# Designing a minibinder against an Rrf2 family regulator

The surface covered by this binder runs from a group of helices to the neighbouring strands and loops of a BadM/Rrf2 family transcriptional regulator from Balneolaceae. The binder has 72 residues and meets it with its first and third helices.

Target sequence: MLLSKSCVYGLRAALYLAAKRDGSYYSIRTMSEELDISFHFLTKILQQLTADSLLESYKGPNGGVRLSAKGKKSTLFDLVIAIDGPGLFTECALGLPGCGSEEPCPLHNSWIDTRASIENMLKRTNLTKIAEEGKEKHFRLTADGHFSWS

Starting binder: SNSFDEDELDEDEREALIEMLEDMLEELDAKGGNEELAEKLEAFLDALRNGEGIDLDAFDDALEEWFFFMHN

The predicted pose of the binder on its target:
Amino acid sequence: MLLSKSCVYGLRAALYLAAKRDGSYYSIRTMSEELDISFHFLTKILQQLTADSLLESYKGPNGGVRLSAKGKKSTLFDLVIAIDGPGLFTECALGLPGCGSEEPCPLHNSWIDTRASIENMLKRTNLTKIAEEGKEKHFRLTADGHFSWS
Amino acid sequence: SNSFDEDELDEDEREALIEMLEDMLEELDAKGGNEELAEKLEAFLDALRNGEGIDLDAFDDALEEWFFFMHN
Repeated sequence: MLLSKSCVYGLRAALYLAAKRDGSYYSIRTMSEELDISFHFLTKILQQLTADSLLESYKGPNGGVRLSAKGKKSTLFDLVIAIDGPGLFTECALGLPGCGSEEPCPLHNSWIDTRASIENMLKRTNLTKIAEEGKEKHFRLTADGHFSWS
Repeated sequence: SNSFDEDELDEDEREALIEMLEDMLEELDAKGGNEELAEKLEAFLDALRNGEGIDLDAFDDALEEWFFFMHN
């Protein structure tokens, strides 16, 4: 898979929260159930995003997590960097160290163009804008479609 | 015959949880002020290191407690 499992689930979690426009906090347990992501795996991902100030948390009645102001302005690229770091955009398609400087792999020139296209797509994709389109166009966040944007 | 084996943590899952708990305890120690939570997490870590199973519901509860303590 091009994106790591943690990254894929982190993007789905962030889009889940972006779809919730009422300013409420959402419990980790509710998110785990609705996204079909294990609680401990989701909690680790949400901790990473909260530590990077992309989410904020509240303990107490009706507590949980929500997007921060920074998170609402974020692109999918910002989320991928926060979860997986820059490796997808800097590393060789075949995993070879030093590829492209002196000993390019067979995919080097094509991969540079392809990963630049992926990077640009992610940088142009605003998190809350995609969530707004998902509500209107009924996009899915789970394989069986049990998540509802509305 | 082997339905119970399907419910056990595999070696990779066990190691991932051990690493998670080690990081959580390090962060908790640096913050200070919640010895009761530290004792709970240490008990889970000890059980995992000894090859024992853990109560995943209780573990998830401790994780949630840790998350909110660290982020206030």

The target's helices present Arg29, Phe39, His40 and Lys44, along with Ile28, Thr43, Leu46, Gln47 and Thr50, which join strand residues Ser57 and Val65 around binder Phe67. Beside them, binder Phe68 rests against target Ser57, Tyr58, Lys59 and Gly64.

All structures and binding effects described here are computed predictions, not experimental results. Each step edits the working design, meaning the best binder so far, and is compared with it. Edits are carried forward only where stated.

## 1. Binder positions 63 and 64

With p.Leu63Met + p.Glu64Asp, computed binding stays about level. Met63 keeps leucine's contacts with target His40 and Thr43 and also reaches Lys44. The shorter Asp64 still touches target Phe39 but gives up the salt bridge to Arg29. Binder Asp60 gains a hydrogen bond to target His40, while Phe67 and Phe68 lose touch with target Thr50 and Ser57, respectively. Gains and losses may cancel, and the starting binder remains the working design.

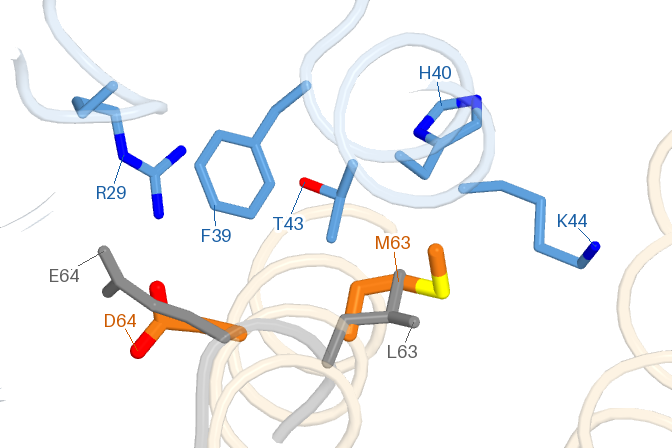
p.Leu63Met + p.Glu64Asp near target Arg29, Phe39, His40, Thr43 and Lys44, with old side chains gray, new ones orange and target residues blue. Here and below, any dashes link polar atoms that lie close in one sampled model; the discussion ignores those that don't recur across predictions.

## 2. Binder positions 60 and 68

Computed binding goes down with p.Asp60Thr + p.Phe68Thr. The original Asp60 lies against target Phe39, and Phe68 spreads over the stretch from Ser57 to Lys59. Threonine is probably too small to replace that ring, but the variant cannot be placed reliably, so its contacts are unknown.

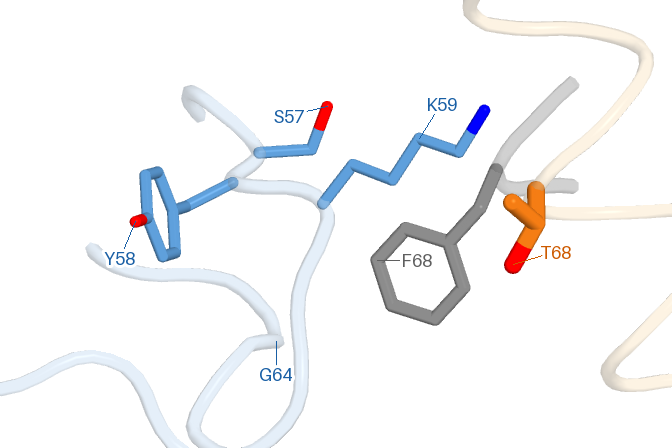
p.Phe68Thr beside target Ser57, Tyr58, Lys59 and Gly64.

## 3. Binder positions 27 and 64

The pair p.Glu27Asn + p.Glu64Trp lowers computed binding. Beforehand, Glu27 only grazes target Gln47, whereas Glu64 pairs with Arg29 and leans on Phe39. Tryptophan removes the charge and adds considerable bulk, which may be hard to accommodate. The predicted arrangement is too uncertain to confirm this.

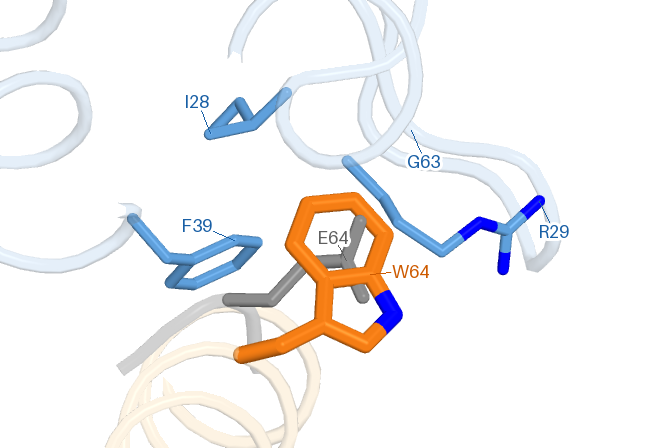
p.Glu64Trp near target Ile28, Arg29 and Phe39.

## 4. Binder positions 61 and 68

After p.Asp61Gln + p.Phe68Ile, computed binding falls. Glutamine cannot reproduce Asp61's salt bridge to target Arg29. Isoleucine is hydrophobic but lacks the flat face that Phe68 offers to target Tyr58 and its neighbours. Either could matter, and no dependable model of the complex emerges.

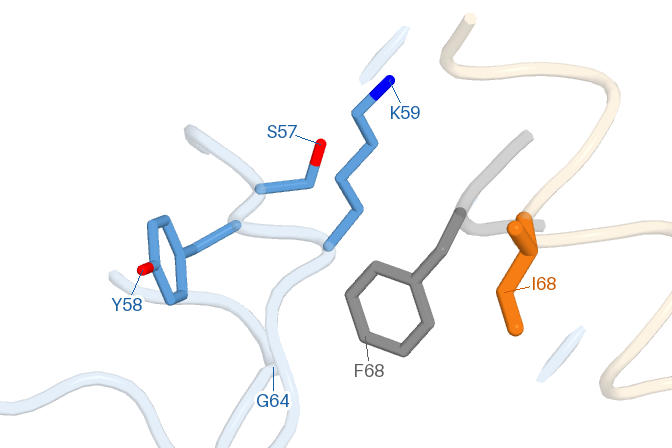
p.Phe68Ile with target Ser57, Tyr58, Lys59 and Gly64.

## 5. Binder positions 67 and 68

Introducing p.Phe67Gln + p.Phe68Arg sends computed binding sharply down. The two rings normally cover adjoining patches, with Phe67 reaching target Ile28, Leu46 and Val65. Polar and charged replacements would be poorly suited to burial there. This remains an inference, since the variant's position on the target is unresolved.

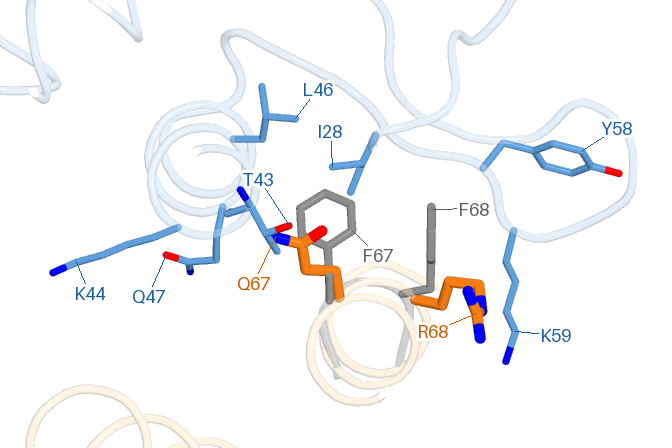
p.Phe67Gln + p.Phe68Arg laid onto the working design's pose, near target Ile28, Leu46, Tyr58 and Lys59.

## 6. Binder positions 61 and 71

Computed binding is essentially unchanged by p.Asp61Gln + p.His71Tyr. Gln61 loses the salt bridge to target Arg29 and finds no lasting partner. Where His71 touches only target Thr50, Tyr71 also packs against Gln47 and Ala51, with a hydrogen bond to Gln47 and a backbone hydrogen bond to Ser57. Either these gains offset the loss or neither matters much. The working design stays as it is.

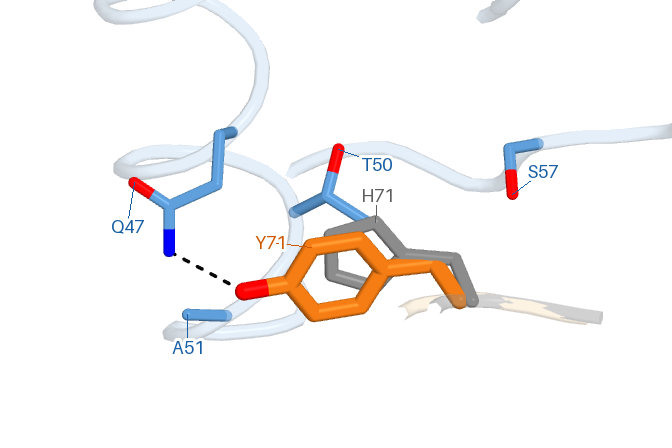
p.His71Tyr among target Gln47, Thr50, Ala51 and Ser57.

## 7. Binder positions 63 and 71

With p.Leu63Phe + p.His71Asn, computed binding goes up substantially. Both positions keep their target partners: His40 and Thr43 for Phe63, and Thr50 for Asn71. Elsewhere, binder Asp60 gains a salt bridge to target Arg29 and a hydrogen bond to His40, and binder Met70 meets target Gln47. Binder Phe67 loses target Thr50, and Phe68 loses target Gly64.

The broader ring at 63 may seat the helix more favorably, although the effects of the two edits cannot be separated. Both enter the working design.

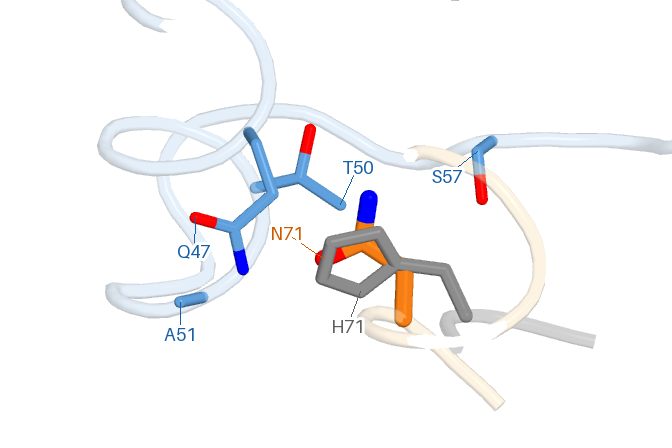
p.His71Asn near target Gln47, Thr50, Ala51 and Ser57.

## 8. Binder positions 20 and 71

Computed binding rises with p.Met20Leu + p.Asn71Thr. On the first helix, Leu20 takes over methionine's contacts with target His40, Phe41 and Lys44, perhaps at a lower cost in side-chain flexibility. Thr71 retains target Thr50, adds packing against Gln47 and forms a hydrogen bond to Ser57. Its methyl and hydroxyl groups seem suited to this partly polar edge. Either edit could supply the gain, and both are carried forward.

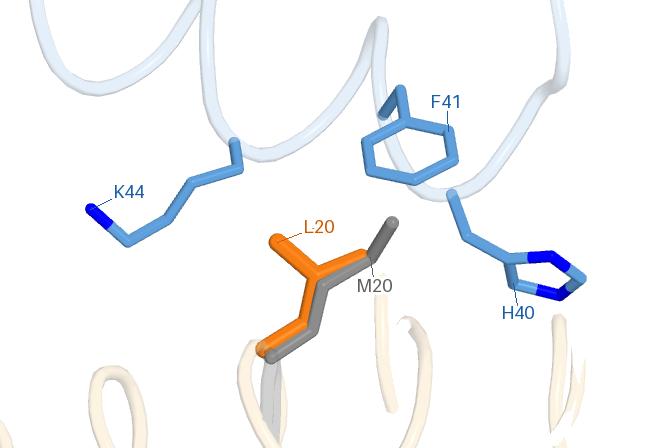
p.Met20Leu against target His40, Phe41 and Lys44.

## 9. Binder positions 17 and 20

The combination p.Leu17Ala + p.Leu20Met brings computed binding down. Ala17 no longer holds the contact that leucine makes with target His40, while Met20 touches the same residues as Leu20. Reduced cover over the histidine is the visible explanation, but the return to methionine may also contribute.

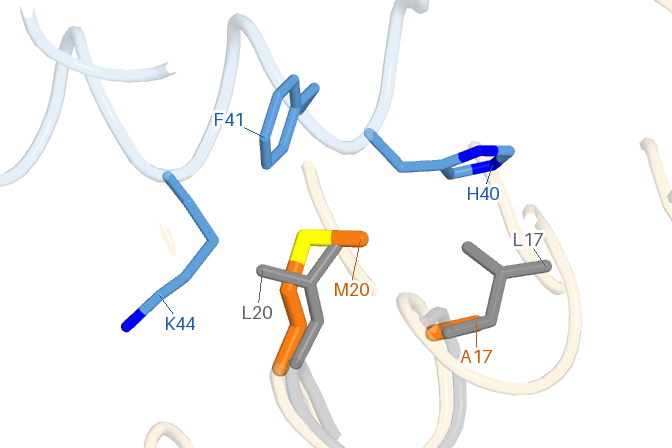
p.Leu17Ala + p.Leu20Met beside target His40, Phe41 and Lys44.

## 10. Binder positions 64 and 67

A steep drop in computed binding follows p.Glu64Val + p.Phe67Pro. In the working design, Glu64 rests on target Phe39 and Phe67 fills the space between the target's helices and strands. Proline removes the ring and a backbone hydrogen-bond donor, and valine also favors helices less than glutamate does. The third helix may be distorted, though no reliable bound structure is available to show it.

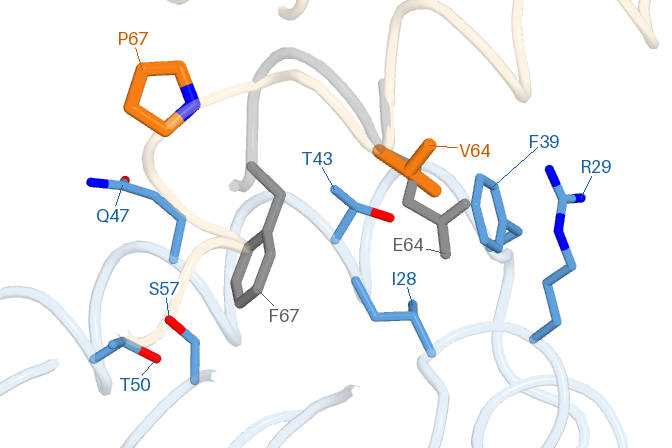
p.Glu64Val + p.Phe67Pro superimposed on the working design's pose, with target Ile28, Phe39, Thr43 and Gln47.

## 11. Binder positions 20 and 60

With p.Leu20Ala + p.Asp60Tyr, computed binding goes down markedly. Ala20 keeps target His40 but loses Phe41 and Lys44. Tyr60 packs against target Arg29 and Phe39 without aspartate's salt bridge or its hydrogen bond to His40. Binder Asp57 now pairs with target Arg29, and the binder's rings at 59, 63 and 67 shift their contacts. These adjustments apparently cannot make up for the lost packing and polar bonds.

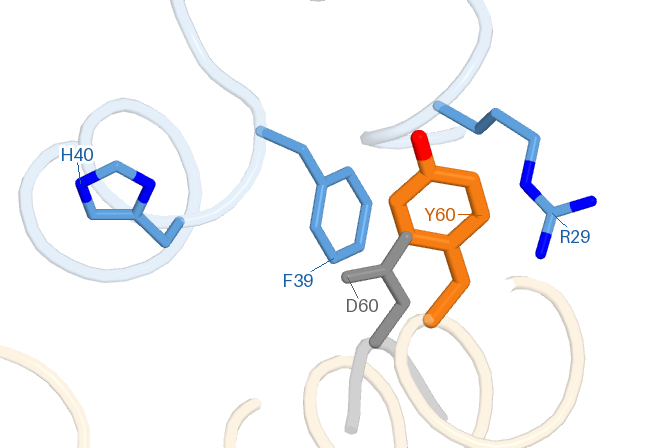
p.Asp60Tyr near target Arg29, Phe39 and His40.

## 12. Binder positions 2 and 63

Computed binding declines with p.Asn2Pro + p.Phe63Met. Position 2, in a loop, loses only a faint contact with target Ser38. Met63 still meets target His40 and Thr43, but binder Leu20 slips away from target Phe41. Together with steps 1 and 7, this suggests that phenylalanine fits better than methionine, although the proline's effect is not excluded.

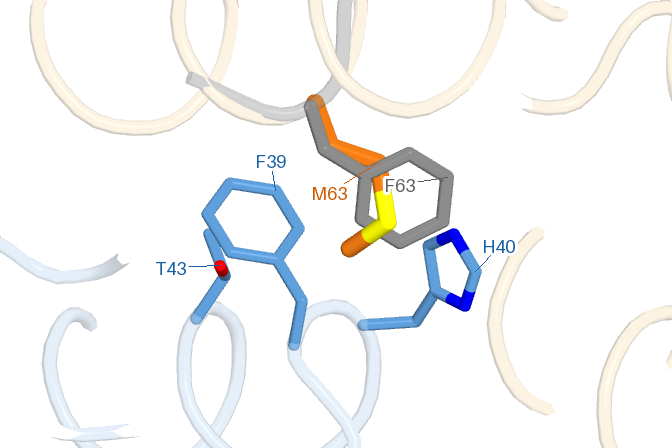
p.Phe63Met beside target Phe39, His40 and Thr43.

## 13. Binder positions 63 and 64

Under p.Phe63Tyr + p.Glu64Leu, computed binding falls a long way. Tyr63 keeps its packing and adds a hydrogen bond to the backbone of target His40. Leu64 reaches beyond target Phe39 to Ile28 and Arg29, and binder Asn72 bonds to target Ser57. However, binder Leu20 loses target Phe41, and both Leu20 and Met24 lose Lys44. The local gains may come at the price of displacing the first helix.

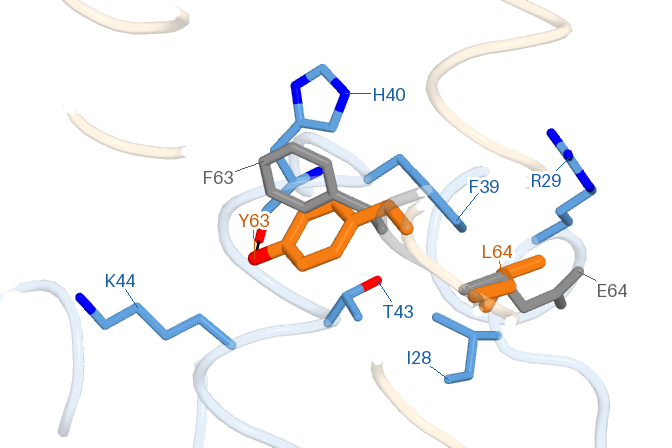
p.Phe63Tyr + p.Glu64Leu with target Ile28, Arg29, Phe39, His40, Thr43 and Lys44.

## 14. Binder positions 27 and 67

The edits p.Glu27Met + p.Phe67Tyr reduce computed binding. By now Glu27 forms a salt bridge with target Lys44, whereas Met27 merely brushes Lys44 and Gln47. Tyr67 keeps most of phenylalanine's contacts, trading target Thr43 for packing and a hydrogen bond with Thr50, and binder Phe68 regains target Gly64. The missing charge pair or a hydroxyl in a largely nonpolar site could explain the decline.

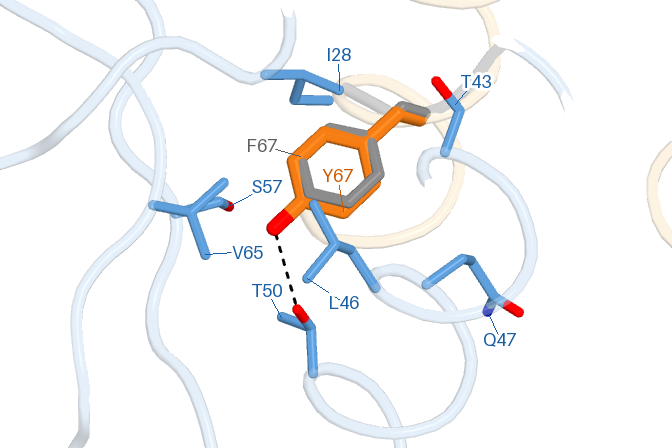
p.Phe67Tyr among target Ile28, Thr43, Leu46, Gln47, Thr50, Ser57 and Val65.

## 15. Binder positions 23 and 72

Computed binding drops heavily with p.Asp23Tyr + p.Asn72Tyr. Tyr23 packs against target Lys44, which aspartate only skims, and the terminal Tyr72 makes slight new contact with target Ser57 and Lys59. Meanwhile, binder Met24 and Glu27 both lose target Lys44, and Leu20 loses Phe41. The ring at 23 may push aside the lysine's existing partners, and it also removes a nearby negative charge.

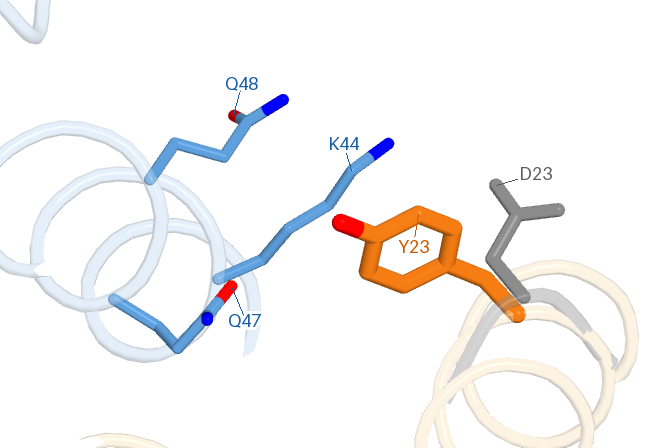
p.Asp23Tyr near target Lys44, Gln47 and Gln48.

## 16. Binder positions 60 and 70

With p.Asp60Gly + p.Met70Arg, computed binding is much lower. Glycine cannot make Asp60's polar bonds to target Arg29 and His40, and it tends to loosen helices. Arginine puts a positive charge where Met70 rests on target Gln47. Both are plausible costs, but the complex is modelled too uncertainly to trace either.

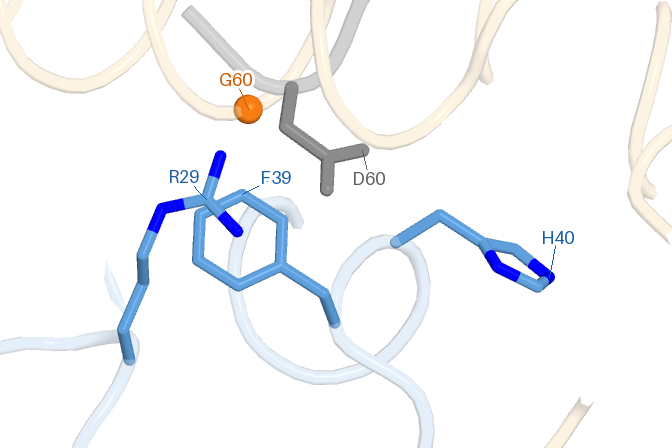
p.Asp60Gly beside target Arg29, Phe39 and His40.

## 17. Binder positions 2 and 20

The pair p.Asn2Met + p.Leu20Lys takes computed binding far down. Met2 gives up the marginal contact with target Ser38. Lys20 loses target Phe41 and keeps only glancing contact with His40 and Lys44. Exchanging nonpolar packing for a positive charge next to the target's own lysine is the likelier cause.

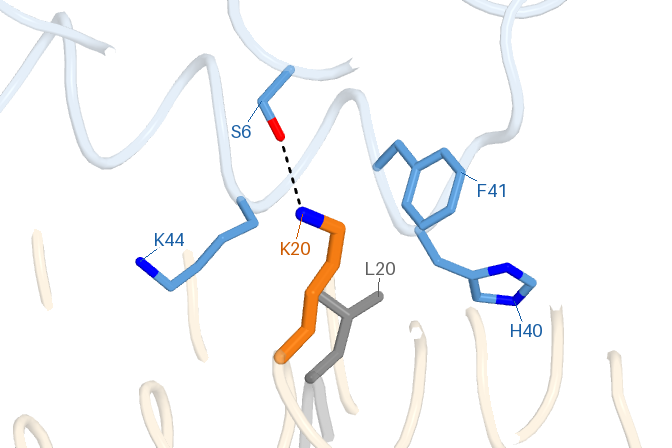
p.Leu20Lys near target His40, Phe41 and Lys44.

## 18. Binder positions 67 and 68

Computed binding goes down steeply with p.Phe67Tyr + p.Phe68Tyr. Each ring gains just a hydroxyl, yet the variant has no trustworthy placement. Tyr67 can still occupy its site in step 14, so suspicion falls on Tyr68, where phenylalanine lies against target Ser57, Tyr58 and Lys59, or on the two tyrosines together.

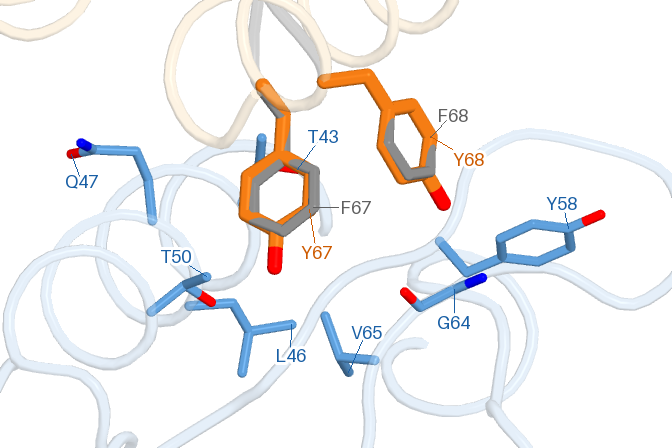
p.Phe67Tyr + p.Phe68Tyr overlaid on the working design's pose, near target Leu46, Thr50, Tyr58, Gly64 and Val65.

## 19. Binder positions 67 and 68

Applied to the current working design, p.Phe67Gln + p.Phe68Arg causes a large fall in computed binding. As in step 5, both rings are removed and the bound arrangement is uncertain. The edits adopted since then do not appear to compensate for their packing against the target's helices, strands and loops.

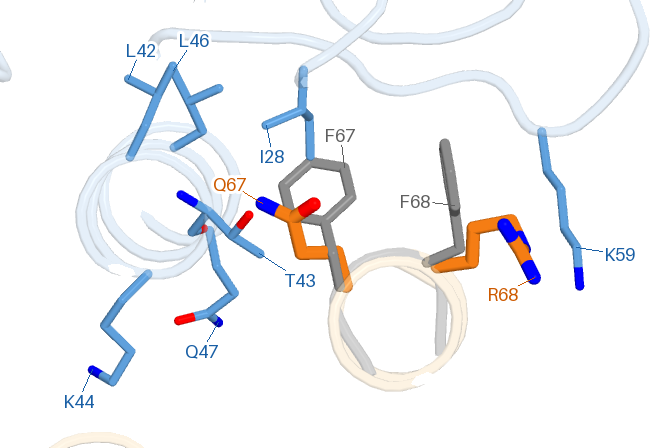
p.Phe67Gln + p.Phe68Arg placed in the working design's pose, with target Ile28, Thr43, Leu46, Gln47 and Lys59.

## The final design and the target's preferences

The best design is the one from step 8, which differs from the start by p.Met20Leu + p.Leu63Phe + p.His71Thr. Its computed binding is far above that of the starting binder, and its interface is predicted with confidence.

Final binder: SNSFDEDELDEDEREALIELLEDMLEELDAKGGNEELAEKLEAFLDALRNGEGIDLDAFDDAFEEWFFFMTN

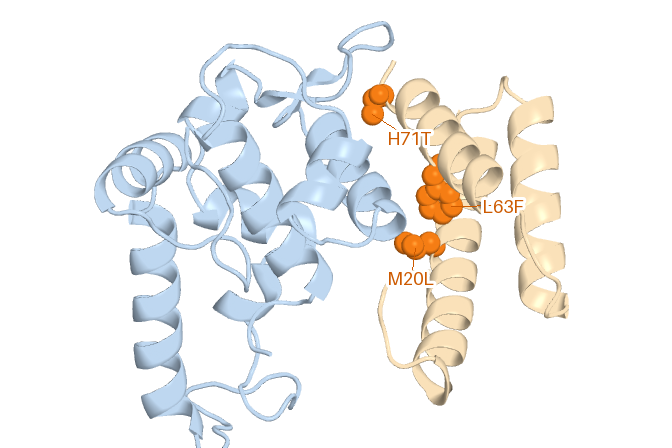
The final complex, with the target pale blue, the binder pale orange and side chains that differ from the start as orange spheres.

Because the edits come in pairs, individual preferences are inferred. The predictions favor phenylalanine at binder positions 67 and 68, the first reaching target Ile28, Leu46 and Val65 and the second covering Ser57 to Lys59. Around target His40, they favor nonpolar side chains: Phe63 on the binder's third helix and Leu17 and Leu20 on its first, with Leu20 also meeting target Phe41 and Lys44.

Around this packing, the favored design sets acidic groups against the target's basic ones. Binder Asp60 pairs with target Arg29 and bonds to His40, while binder Glu27 pairs with target Lys44. At binder position 71, the small, polar threonine supplies a hydrogen bond to target Ser57.

The predictions argue against replacing either ring at binder positions 67 and 68, shrinking or charging position 20, removing the acid at 60, and putting proline or glycine into the third helix. They also discourage added bulk at 23 or 64, especially when new contacts come with a loss of the first helix's packing against target Phe41 and Lys44.